User: The target is an IS200/IS605 family transposase from bacteria.

Target sequence: MKPGVFTQLYVQLVFAVQNRENLLRNDLRPRIFEYISGIITSLKQKPIIVNGVSDHVHIFYGMNPTISVSDTVYEIKRGSSLFINNNRLIPGKFLWQEGYGGFTYSKSQIERVFNYIKNQEIHHTRKSFREEYMDILEKTLTDYDPRFLFEFYDPIP

Starting binder: QSFFKNSKKGQIYRALARQLINVFSGEPEEEVLRELEDIARNGKSPEVREVAREAARIVREKMRQ

In silico complex, binder last:
Amino acid sequence: MKPGVFTQLYVQLVFAVQNRENLLRNDLRPRIFEYISGIITSLKQKPIIVNGVSDHVHIFYGMNPTISVSDTVYEIKRGSSLFINNNRLIPGKFLWQEGYGGFTYSKSQIERVFNYIKNQEIHHTRKSFREEYMDILEKTLTDYDPRFLFEFYDPIP
Amino acid sequence: QSFFKNSKKGQIYRALARQLINVFSGEPEEEVLRELEDIARNGKSPEVREVAREAARIVREKMRQ
Repeated sequence: MKPGVFTQLYVQLVFAVQNRENLLRNDLRPRIFEYISGIITSLKQKPIIVNGVSDHVHIFYGMNPTISVSDTVYEIKRGSSLFINNNRLIPGKFLWQEGYGGFTYSKSQIERVFNYIKNQEIHHTRKSFREEYMDILEKTLTDYDPRFLFEFYDPIP
Repeated sequence: QSFFKNSKKGQIYRALARQLINVFSGEPEEEVLRELEDIARNGKSPEVREVAREAARIVREKMRQ
């Protein structure tokens, strides 16, 4: 169902496992990422791709403008951590790192961002999470409309 | 020079700075500060440098506690 508003915002979220631990084993990722995609759908957002590696995730979705990005992140982290812990997918208690990277894109950028995120699973990439995060940050800060970023990020006490 | 009052830009840069700090959270605070100060001086863009400067300021304030 299309929203009645034609401003299309597309959001990438990036966040890590607490302490950047390598807890997201390859065999677990399809289950966890599918679950995250289900949370996004349940919030009436449009999931585009959820991907990641052992210590962090990339979530790309079409934003429902009636639900804030901060609320979406909260529900994704809460629901996915409960899923992981209740099903004992890893030893011990799973926690996401506090905070997240959030970035917005226009419709014309969807395919480029989708392919960027899809390729995160390609082996032989030597970028650390730090290097990858800085590249995303730099591109966002130099190529974005500040008004989209301001709409995207809610001030949090 | 990081006088971000309660403007939306300032709030976003502070949030990005806090998230940048969390990227380094597995390292000792002194190493985190050195890395943030390096990014603040040598980052690719003025905007990345400004975020890193704010992050460094936050870490320095915490280390005083």

All structures and binding outcomes here are computed predictions, with no assay behind them.

The first step edits the binder with K9M and F24S. Would these be worth keeping?

Reply: No, predicted binding declines, so the starting design stays. In the binder's first helix, K9 rests on target F150 and F24 on target R130. The variant cannot be placed reliably, so its contacts are unknown, though serine plausibly offers too little surface to replace phenylalanine.

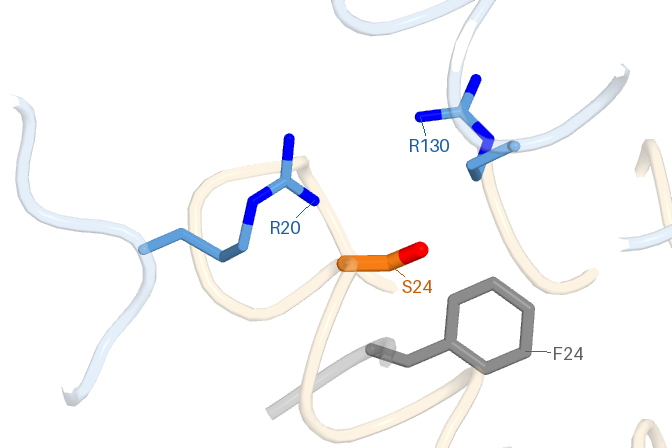
F24S beside target R20 and R130, with the old side chain gray, the new one orange and target residues blue. Dashes in these pictures mark polar contacts in a single prediction; the text counts only contacts that most of the models share.

User: Do I12V and N22S give better predicted affinity?

Reply: Yes, far better in the prediction, and both carry forward. In helix 1, the smaller V12 keeps isoleucine's contacts with target L149, F150 and Y153. N22 only grazes target G99, whereas S22 hydrogen-bonds to the backbone of target Y100. A short hydroxyl may fit better there, but neither edit is tested alone.

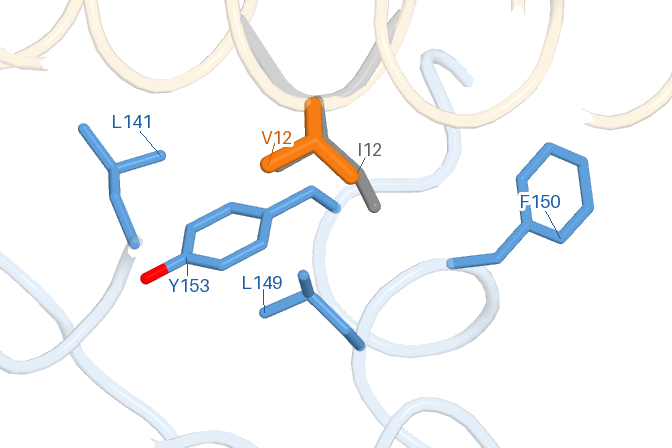
I12V near target L149, F150 and Y153, with the old binder laid onto the new pose.

User: True or false: S22M with S45E would cost some predicted binding.

Reply: True, a large loss is predicted. M22 lies against target F15, G99, Y100 and F129 but gives up serine's hydrogen bond. Binder loop residue 45 shifts from target E138 to T142, perhaps through charge repulsion, and binder K44 loses its salt bridge to target D135.

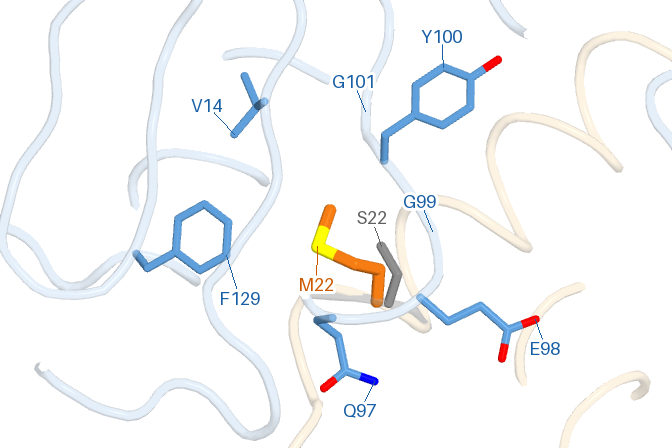
S22M near target G99, Y100 and F129, with the old binder laid onto the new pose.

User: Do Q11V, L16A and L20G reduce the binder's modelled hold?

Reply: Yes, the modelled hold is much reduced, with no trustworthy placement. In helix 1, Q11 hardly reaches target P155, but L16 covers target L137, L141 and Y153, and L20 meets target Y133 and M134. Trimming both leucines probably hollows out this hydrophobic contact, and glycine may also loosen the helix.

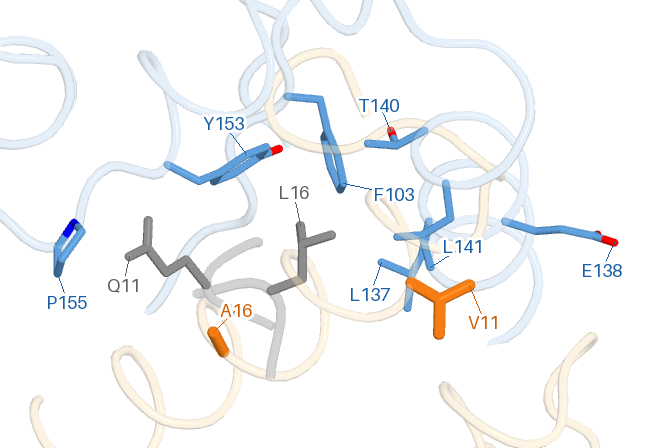
L16A and Q11V laid onto the earlier pose, near target L137, L141, Y153 and P155.

User: I'm thinking about D38G, I39Y and S45R. Worth it?

Reply: Probably, yes. A gain is predicted, making this the best design so far. In helix 2, position 38 has no stable target contact either way, and Y39 sits on target M134 as isoleucine does. R45 stays against target E138, where positive charge may help, although no salt bridge appears. Binder F24 adds target F129 and Y133, while binder V12 and A15 leave target Y153. No single edit can take the credit.

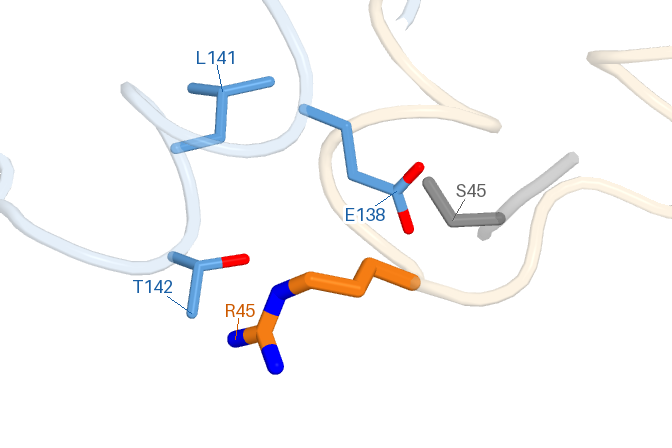
S45R beside target E138, L141 and T142.

User: If E27N and E35Y were adopted, would they be worth keeping?

Reply: No, predicted binding declines sharply. Binder E27, in a loop, forms salt bridges with target R20 and R130, and E35 in helix 2 also pairs with R130. N27 manages a hydrogen bond to that arginine and Y35 leans on it, but these salt bridges vanish, which may explain the loss.

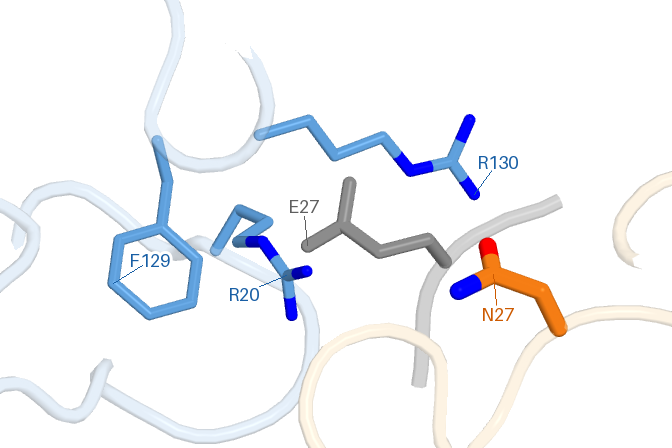
E27N beside target R20, F129 and R130.

User: Do K9A, L16Y and S22L improve predicted affinity over the best design so far?

Reply: No, computed affinity is far poorer, and the variant's position is uncertain. Beforehand, K9 touches target P146, L16 sits among target L137, L141 and Y153, and S22 now only skims the target loop at E98 to Y100. Bulkier residues at 16 and 22 may crowd the interface.

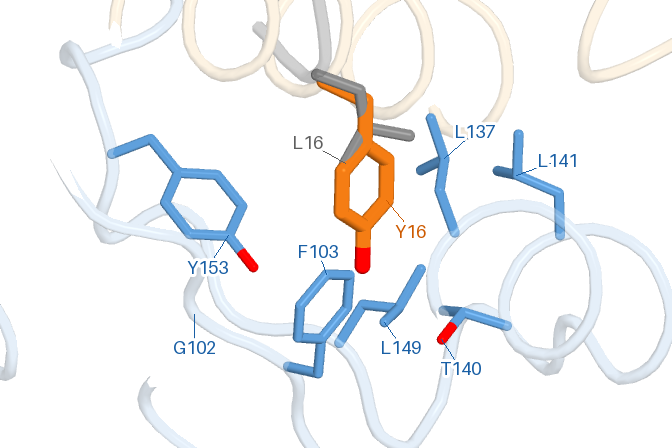
L16Y among target F103, L137, L141 and Y153.

User: True or false: S22H with V23F is expected to cost binding.

Reply: True, the expected loss is large. In helix 1, V23 nestles among target Y100, F129 and Y133, next to the small S22. Two rings may not fit there, though no dependable pose emerges to show it.

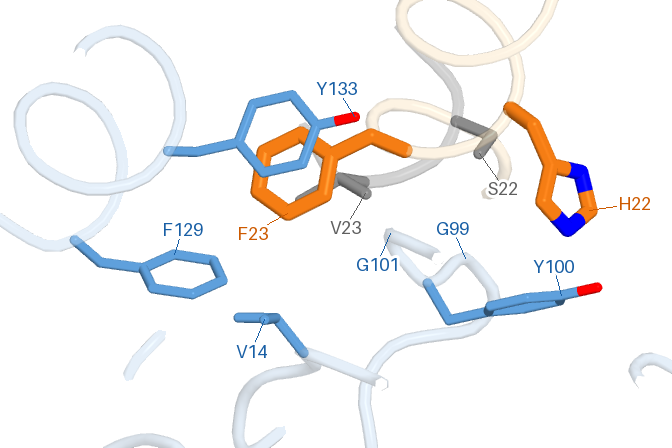
V23F and S22H near target Y100, F129 and Y133.

User: Do Q11M, E27W and V48I weaken the predicted hold?

Reply: Yes, it is predicted to be much weaker, and the new contacts are unresolved. Q11 starts against target F150, and V48, in helix 3, against target E138. Tryptophan cannot replace E27's salt bridges to target R20 and R130, a plausible cause that this step does not isolate.

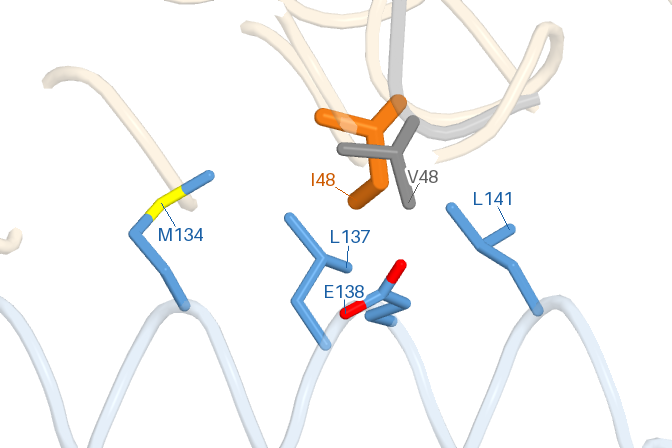
V48I near target M134, L137, E138 and L141.

User: How about L16Y, S22T and R45Y? Worth it?

Reply: Probably not; binding is predicted to fall steeply. Y16 keeps target L137 and L141 but trades Y153 for F103. T22 skims the target loop as serine does, and Y45 adds target T142 to E138 while giving up the positive charge. Binder K8 and Q11 leave target F150, suggesting that the added bulk displaces helix 1.

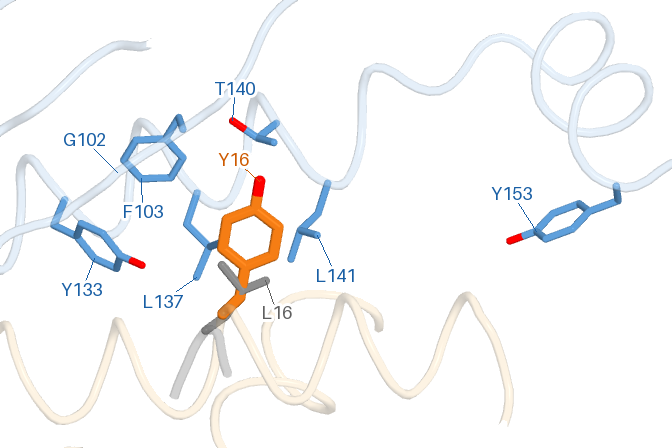
L16Y beside target F103, Y133, L137, L141 and Y153.

User: Would S25A, E27Q and E35Q be worth adopting?

Reply: No, computed binding drops greatly. Binder loop residue S25 hydrogen-bonds to target Q97 and the backbone of E98, and alanine loses both bonds. The two glutamines merely brush target R130, without the glutamates' salt bridges. Similar size apparently cannot stand in for this polar network.

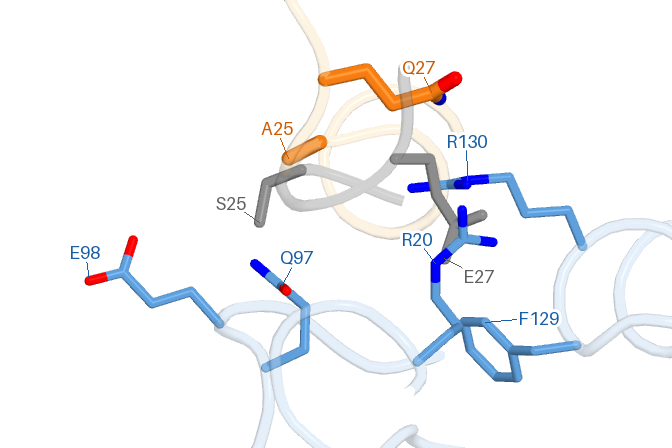
E27Q and S25A near target R20, Q97, E98 and R130.

User: Does Y39Q alone give better modelled affinity?

Reply: No, modelled affinity is far poorer. Both side chains touch target M134, so that contact alone does not explain it. Elsewhere, binder S25 loses its hydrogen bonds and binder E35 its salt bridge, so the ring may help seat the binder as a whole.

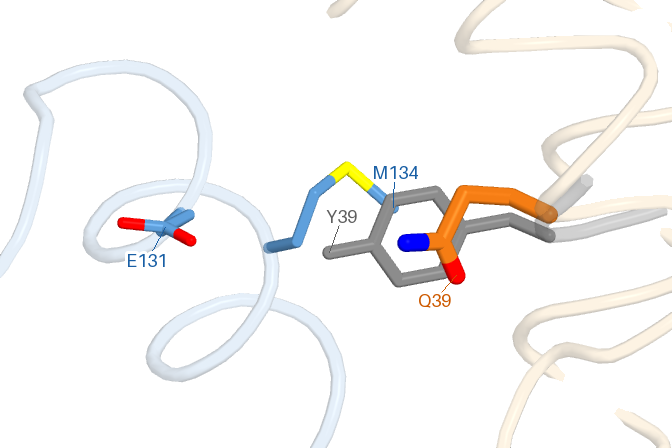
Y39Q beside target E131 and M134.

User: True or false: E35F would cost predicted binding.

Reply: False; a gain is predicted, and E35F joins the best design so far. F35 gives up the salt bridge but still lies against target R130 and now reaches M134, while binder Y13 regains target L141. Nonpolar contact seems to outweigh charge here. This hints that the earlier losses with E35Y and E35Q owe something to their accompanying edits, though neither of those side chains reaches M134.

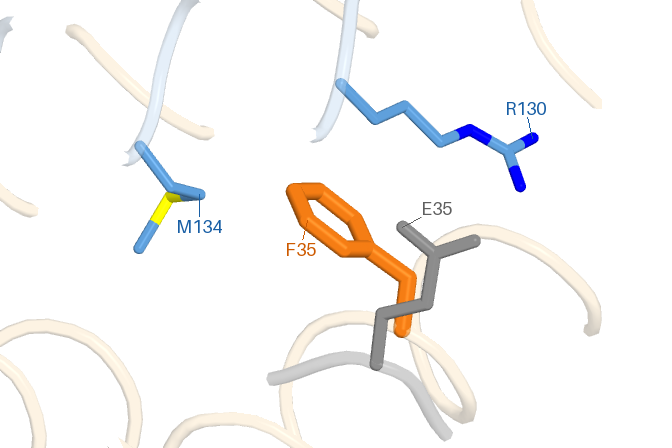
E35F beside target R130 and M134.

User: Do L16D and E27K loosen the computed hold?

Reply: Yes, the computed hold is far weaker, with no credible bound arrangement. Aspartate would bring charge to leucine's hydrophobic site at target L137, L141 and Y153. Lysine would face target R20 and R130 with like charge in place of salt bridges. Either could be responsible.

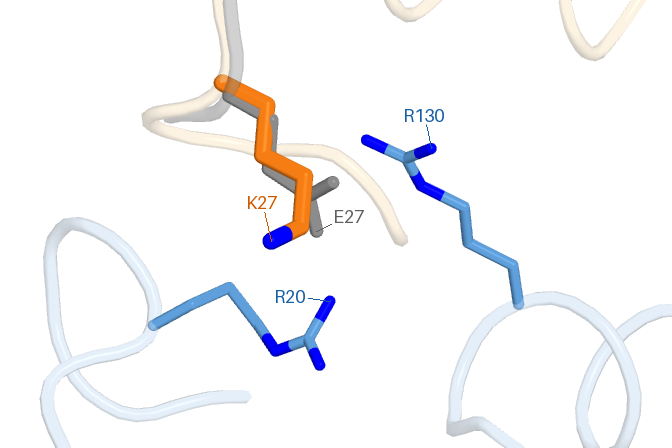
E27K laid onto the earlier pose, near target R20 and R130.

User: I'm considering Q19G, S22D and R45M. Worth it?

Reply: Probably not; a large fall in binding is predicted. In helix 1 of the best design so far, Q19 and S22 hydrogen-bond to the backbone of target G102 and Y100, respectively. G19 makes only glancing contacts, D22 bonds through its own backbone to target Q97 instead, and binder S25 loses both hydrogen bonds. M45 keeps target E138 and adds L141, apparently too little to compensate.

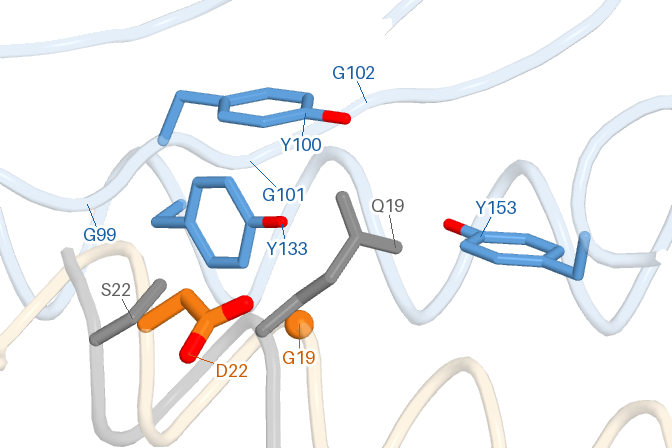
Q19G and S22D near target Y100, G101, G102 and Y133.

User: If K8G and Q11L were adopted, would they be worth keeping?

Reply: No, predicted binding declines greatly. K8 and Q11 both rest on target F150, but G8 scarcely reaches it and L11 has no lasting target contact. Binder Y13 also leaves target L141. This end of helix 1 probably needs to keep F150 covered.

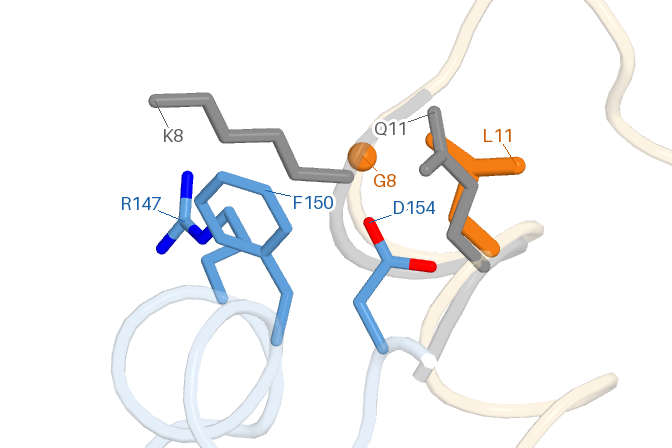
Q11L and K8G near target R147, F150 and D154.

User: Which design is best overall, and what does this target want?

Reply: The best carries I12V, N22S, E35F, D38G, I39Y and S45R. It is predicted to bind far better than the start, with a confidently modelled interface.

Final binder: QSFFKNSKKGQVYRALARQLISVFSGEPEEEVLRFLEGYARNGKRPEVREVAREAARIVREKMRQ

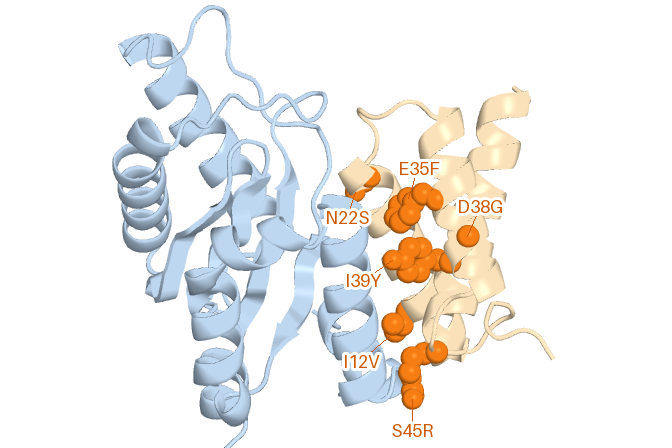
The final complex, with the target pale blue, the binder pale orange and side chains that differ from the start as orange spheres.

The predictions favor a hydrophobic face on binder helix 1: V12 at target L149 and F150, L16 at target L137 and L141, and L20, V23 and F24 around target Y133. Binder K8 and Q11 supply long side chains over target F150. In helix 2, aromatic F35 and Y39 suit target M134, each supported by a single-edit comparison.

They also favor polar Q19 and small S22 and S25 on the binder, hydrogen-bonding along target Q97 to G102, with acidic binder E27 between target R20 and R130, and binder R45 beside target E138.

They disfavor shrinking the binder's L16 and L20, putting charge at 16, adding bulk at 16, 22 or 23, and removing the negative charge at 27. Those warnings come from combined edits, so each position's share remains an inference.